Substitutions in a nanobody against Acidilobus acylphosphatase

Target, acylphosphatase from Acidilobus: MRPYSLSWVREVPEACKRIRVTGVVQGVGFRAYVRRHATMLGLTGYAKNMPDGSVEIVAQGQEKSIEELLQQLRESHFDIDNIEVEDLTGCNYAHFTTM

Starting nanobody, numbered sequentially along the chain: QVQLQESGGGLVQPGGSLRLSCAASGFTINDATMSWVRQAPGEGREWVSSILAKSSMTFYAKSVKGRFTIARDNVKNTLYLLMDSLKSDDTAVYYCAKIKGLNIKGAISWGQGTQVTVSS

Backbone model:
Amino acid sequence: MRPYSLSWVREVPEACKRIRVTGVVQGVGFRAYVRRHATMLGLTGYAKNMPDGSVEIVAQGQEKSIEELLQQLRESHFDIDNIEVEDLTGCNYAHFTTM
Amino acid sequence: QVQLQESGGGLVQPGGSLRLSCAASGFTINDATMSWVRQAPGEGREWVSSILAKSSMTFYAKSVKGRFTIARDNVKNTLYLLMDSLKSDDTAVYYCAKIKGLNIKGAISWGQGTQVTVSS
Repeated sequence: MRPYSLSWVREVPEACKRIRVTGVVQGVGFRAYVRRHATMLGLTGYAKNMPDGSVEIVAQGQEKSIEELLQQLRESHFDIDNIEVEDLTGCNYAHFTTM
Repeated sequence: QVQLQESGGGLVQPGGSLRLSCAASGFTINDATMSWVRQAPGEGREWVSSILAKSSMTFYAKSVKGRFTIARDNVKNTLYLLMDSLKSDDTAVYYCAKIKGLNIKGAISWGQGTQVTVSS
């Protein structure tokens, strides 16, 4: 958050999405793939292994960049069962990391 | 109760066009990720296209990208699939689906389907 911004300074709104990916996505290099592609797209956030075997991705940035990341995930060589997407608010990530 | 009713299928020649409609009731279509899925004779179901809930983001299978367009009309609570440059390989029953995610494995509910037949 930038508390000194004027209330009506028009910026292109960033989006923030939580993306849950199920399938054979842990222990196969998937989080590294996500970090590499998200970083190239200028996205910040994280990719995290979850206890249920899924990977949680939070991606913050331009909506078109998030759309491209999602398309890259679907077209990847990984054995993905499903990708679920929901909106988030209040994101403030400086980099894209893996967890 | 969620209900999905597809329409607009038919017989068309290769290179032709069709518009499929899916009238939704029991939920607000903009609140769900909506998809088209097709099933050719003797084959499994194939995901065709999705439009994300509350978003303009759309996704297409490689086999239809550039030829098909998914669209949502929130006033009519209706999902569309505009199909151009149809090929014989597009012959299938087309289903509208309310899906959690971007894969048919997340399907919550299906319509009854509409037949599209592309033949010369």

All structures and binding changes described here are computed predictions, not measurements.

1. Q: Binder L52, in CDR2, rests against target V85. Does L52→F help or hurt predicted binding? A: It hurts, and the starting design remains the parent. The variant has no reliable pose, so poor fit of the larger ring is only a guess.

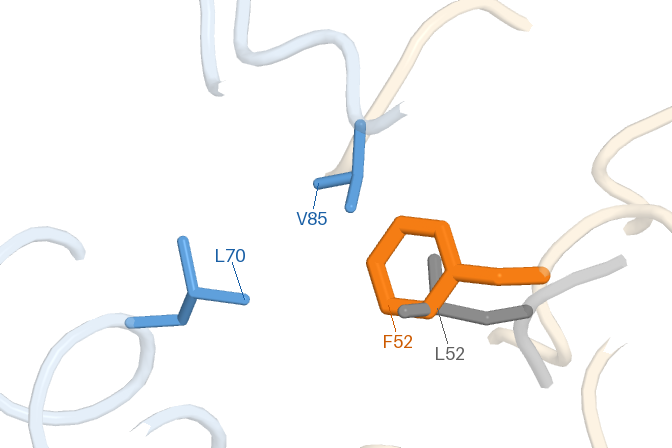
L52→F near target L70 and V85, with the old side chain gray, the new one orange and target residues blue. Throughout, dashed lines are the polar contacts of just the one model drawn; the discussion ignores those that don't recur across predictions.

2. Q: In CDR2, S55 grazes target E63 and F59 lies on target E67, L70 and Q71. In CDR3, G101 skims target N82–E84 and N103 hydrogen-bonds to target D81 and N82. Does S55→D + F59→I + G101→Y + N103→H make the modelled association less stable? A: Yes, much less stable, so the parent stays. No dependable pose emerges, and no single substitution can be blamed.

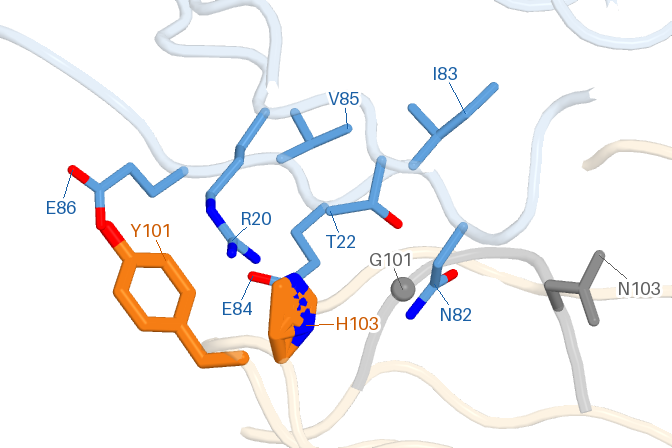
N103→H and G101→Y overlaid on the parent's pose, near target R20, T22 and N82–E86.

3. Q: Binder T33 (CDR1) and I104 (CDR3) have no lasting target contact, while F59 meets the target helix and N103 meets target D81 and N82. What is the impact of T33→S + F59→L + N103→F + I104→L on predicted binding strength? A: It increases greatly, and this variant becomes the parent. F103 spreads over target R74 and I80–I83, keeping the backbone hydrogen bond to N82. L59 touches target L70, Q71 and R74, the binder's Y60 backbone bonds to Q71, and binder L102 stops packing against R74. The ring's broad coverage probably contributes, but this variant cannot separate the four effects.

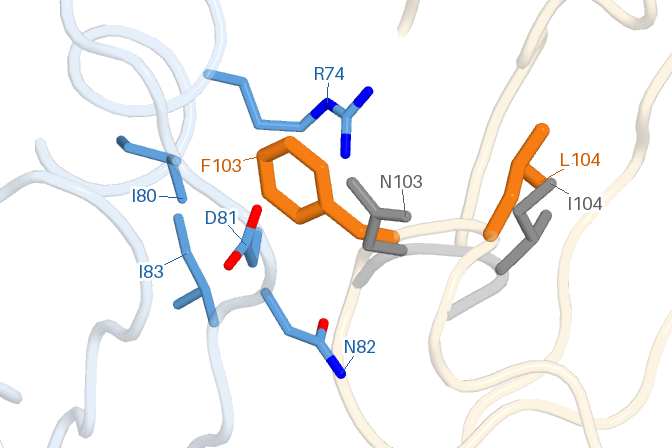
N103→F and I104→L with target R74 and I80–I83.

4. Q: Binder L59 sits on the target helix, while K100, L102 and F103 in CDR3 line target I80–E84. Does L59→E + K100→R + L102→W + F103→Y help or hurt predicted binding? A: It hurts badly, and the parent is kept. The variant cannot be placed with confidence. A charge beside target L70 or extra bulk along the strand could be responsible.

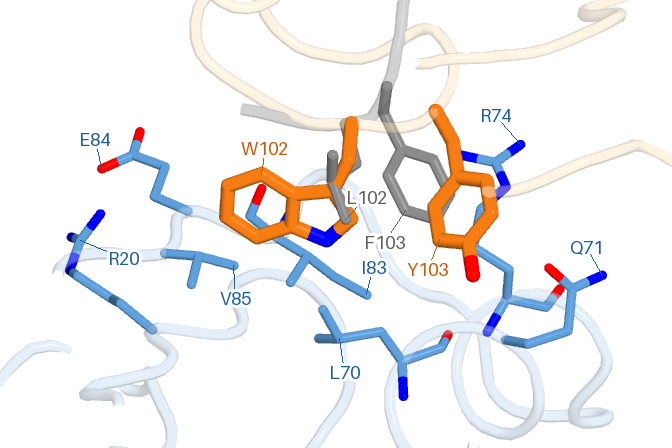
L102→W and F103→Y overlaid on the parent's pose, with target residues including L70, R74 and I83.

5. Q: Binder M57, in CDR2, nestles among target K17, E63, I66 and E67. Does M57→L make the modelled association less stable? A: Yes, by a wide margin, so the parent stays. L57 touches only E67, and a new hydrogen bond from binder T58 to that residue does not compensate. Branched leucine probably lacks the reach of flexible methionine.

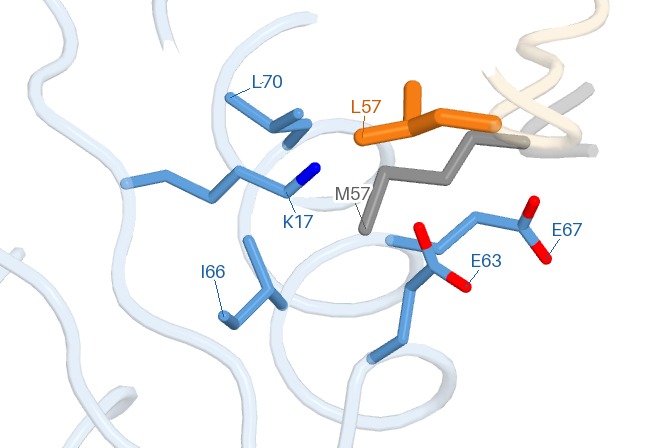
M57→L with target K17, E63, I66, E67 and L70.

6. Q: Binder S33, in CDR1, has no persistent target contact. How does the reversion S33→T affect predicted binding strength? A: It increases, giving a new parent. T33 also makes no lasting contact, and binder K62 loses its contact with target E75, so the contacts do not explain the gain.

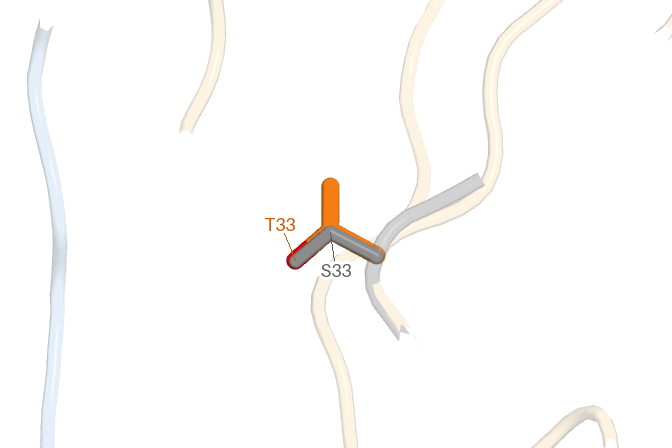
S33→T, with no target residue close enough to draw.

7. Q: Binder S56 (CDR2) hydrogen-bonds to target E63, L59 touches target L70 and Q71, F103 covers target R74 and I80–I83, and G106 (CDR3) brushes target N82. Does S56→Q + L59→R + F103→N + G106→T help or hurt predicted binding? A: It hurts severely and is discarded. No trustworthy pose results. Making two hydrophobic contact residues polar is a plausible cause, though neither is isolated here.

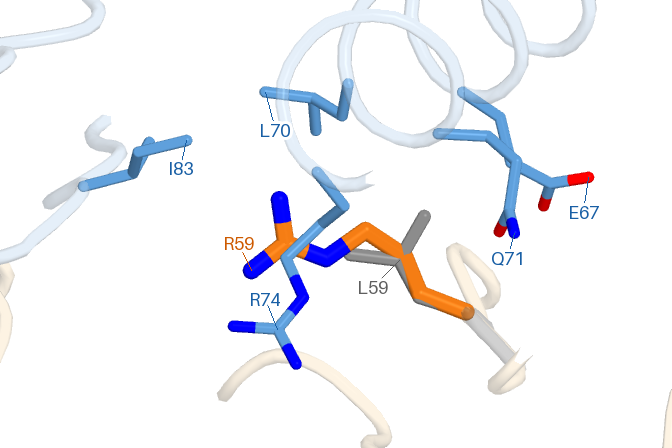
L59→R overlaid on the parent's pose, near target E67, L70, Q71, R74 and I83.

8. Q: Binder K105, in CDR3, forms a salt bridge with target D81. Does K105→Y make the modelled association less stable? A: Yes, far less stable, and the parent stays. Y105 still touches D81 but cannot pair charges with it, and binder M57 loses contact with target L70. Either the lost charge or the bulky ring might be the cause.

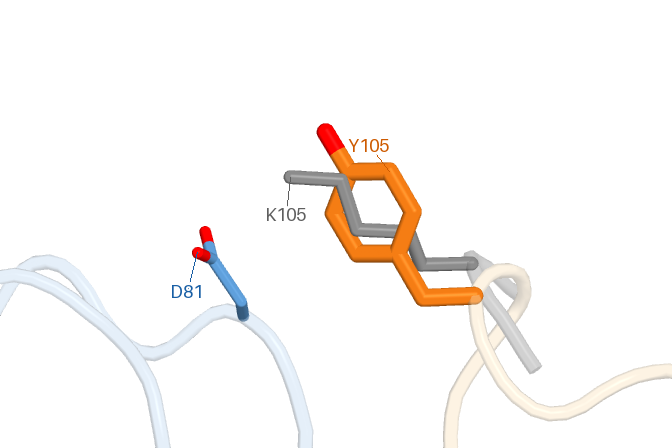
K105→Y beside target D81.

9. Q: Binder L102 lies against target I83, and its backbone hydrogen-bonds to target R74, N82 and the I83 backbone. What does L102→F do to predicted binding strength? A: It decreases sharply, so L102 is kept. F102 reaches target L70 and V85 as well as I83, but the backbone pairing with I83 disappears, and binder M57 loses target K17 and L70. The ring seems to gain contacts by disturbing the surrounding fit.

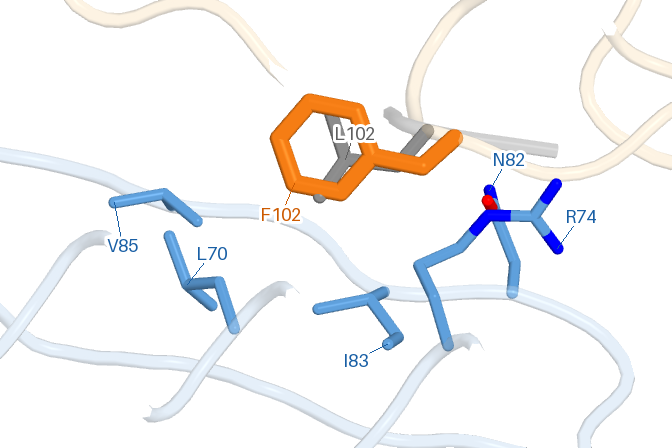
L102→F with target L70, R74, N82, I83 and V85.

10. Q: In the current parent, M57 touches target K17, E63, I66, E67 and L70. Does M57→L help or hurt predicted binding in this background? A: It hurts, and the parent stays. L57 retains only E63 and E67, again suggesting that methionine's reach matters more than hydrophobicity alone.

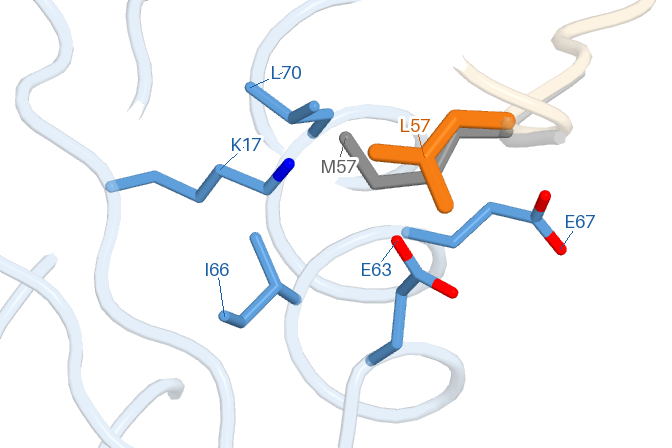
M57→L among target K17, E63, I66, E67 and L70.

11. Q: Binder S56 hydrogen-bonds to target E63. Does S56→N make the modelled association less stable? A: No, stability is about the same, and the parent is retained. N56 loses that bond and only grazes target E67, so the bond appears to contribute little.

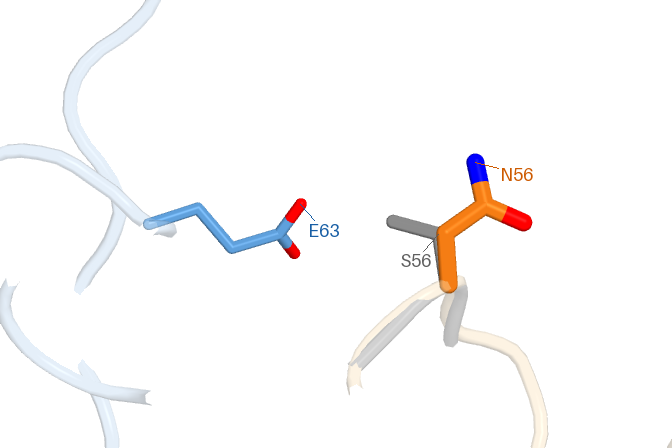
S56→N beside target E63.

12. Q: Binder F103 covers target R74 and I80–I83, with a backbone hydrogen bond to N82. What is the impact of F103→P on predicted binding strength? A: It decreases greatly, leaving the parent in place. There is no reliable pose to inspect, but proline removes both the aromatic ring and the backbone NH, and may distort the loop.

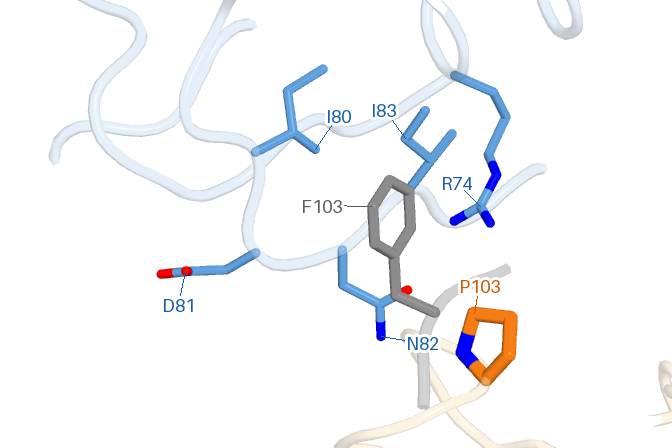
F103→P overlaid on the parent's pose, with target R74 and I80–I83.

13. Q: The same binder ring spans target R74 in the helix and the I80–I83 stretch. Does the reversion F103→N help or hurt predicted binding? A: It hurts greatly, so F103 stays. N103 hydrogen-bonds to the backbone of target I80 and D81 but packs against only D81 and N82, while binder M57 loses target K17. This single substitution suggests that polar bonds cannot replace the ring's broad packing.

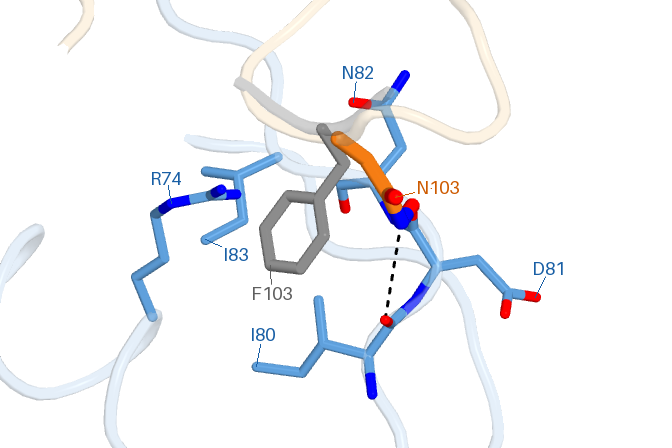
F103→N with target R74 and I80–I83.

14. Q: Binder S55 makes only glancing contact with target E63. Does S55→R make the modelled association less stable? A: Yes, much less stable, and the variant is dropped. R55 forms salt bridges with target E63 and D87 but sits near positively charged target K17, and binder M57 loses target L70. Repulsion or crowding probably outweighs the new bridges.

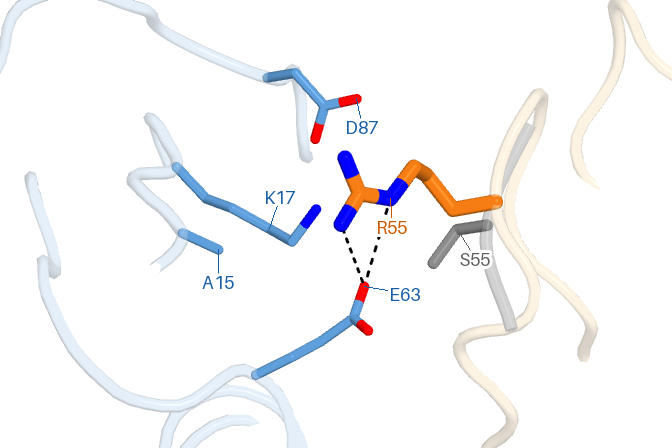
S55→R with target A15, K17, E63 and D87.

15. Q: Binder I99, in CDR3, makes no sustained target contact. How does I99→M affect predicted binding strength? A: It increases, and this variant becomes the parent. M99 makes no sustained contact either, though binder framework residue K62 regains target E75. The effect is presumably indirect, perhaps through the positioning of CDR3.

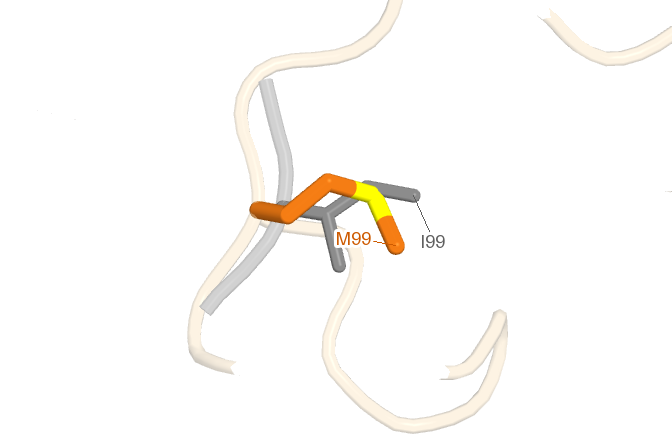
I99→M, with no target residue close enough to draw.

16. Q: Binder S56 bonds to target E63, M57 and L59 cover the target helix from E63 to Q71, and I108 (CDR3) has no lasting contact. Does S56→T + M57→L + L59→F + I108→A help or hurt predicted binding? A: It hurts heavily, and the parent stays. T56 only brushes target E63, L57 keeps just target E63 and E67, and F59 trades target Q71 for E67. M57→L is a likely contributor, since it is unfavorable alone, but the others may add to the loss.

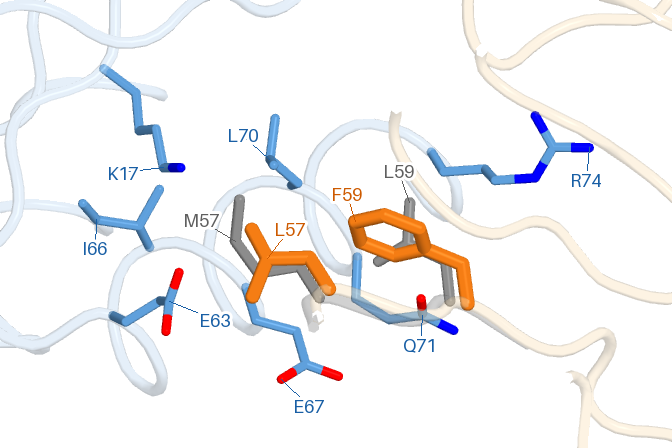
M57→L and L59→F with target K17 and helix residues including I66, E67, L70 and Q71.

17. Q: Binder K105 lies against target D81 and pairs with its charge. Does K105→S make the modelled association less stable? A: No, stability is about the same, and the parent keeps K105. S105 hydrogen-bonds to the D81 backbone instead. The salt bridge thus seems replaceable, and tyrosine's penalty more likely reflects its bulk or its lack of a substitute bond.

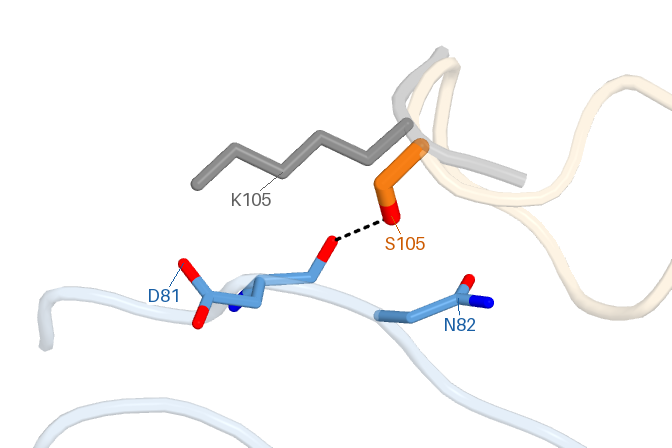
K105→S with target D81 and N82.

The best design overall is variant 15, which carries F59→L + I99→M + N103→F + I104→L. Its interface is confidently modelled, and its predicted binding is far better than that of the starting design.

Final sequence: QVQLQESGGGLVQPGGSLRLSCAASGFTINDATMSWVRQAPGEGREWVSSILAKSSMTLYAKSVKGRFTIARDNVKNTLYLLMDSLKSDDTAVYYCAKMKGLFLKGAISWGQGTQVTVSS

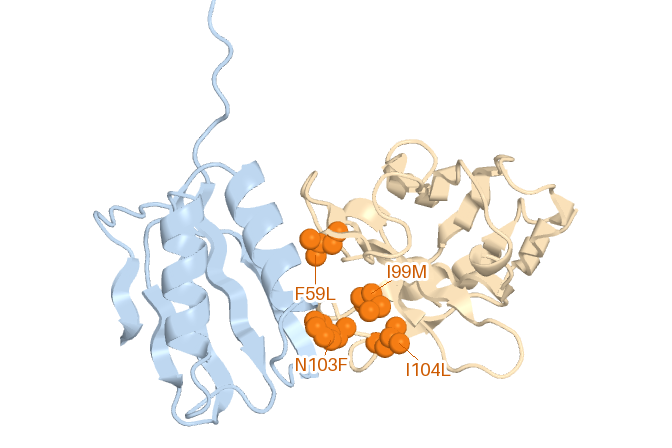
The final complex, with the target pale blue, the binder pale orange and side chains that differ from the start as orange spheres.

The predictions favor a binder that holds the target's E63–E75 helix with CDR2 and nearby framework residues, and its D81–V85 strand mainly with CDR3. On the helix, they favor long, flexible methionine at binder position 57, accompanied by leucine at 59, which is never tested alone. Along the strand, they favor phenylalanine at binder 103 for broad packing, leucine at 102 with its backbone paired to target I83, and leucine at 52 against target V85. Away from direct contact, binder T33 is preferred to serine and M99 to isoleucine.

The polar contacts allow some latitude, with serine or asparagine at binder 56 and lysine or serine at 105. The predictions disfavor phenylalanine at binder 52 or 102, tyrosine at 105, leucine at 57, proline or asparagine at 103, and arginine at 55 beside target K17. Extra packing or new salt bridges appear to be a poor trade when they disturb the existing fit.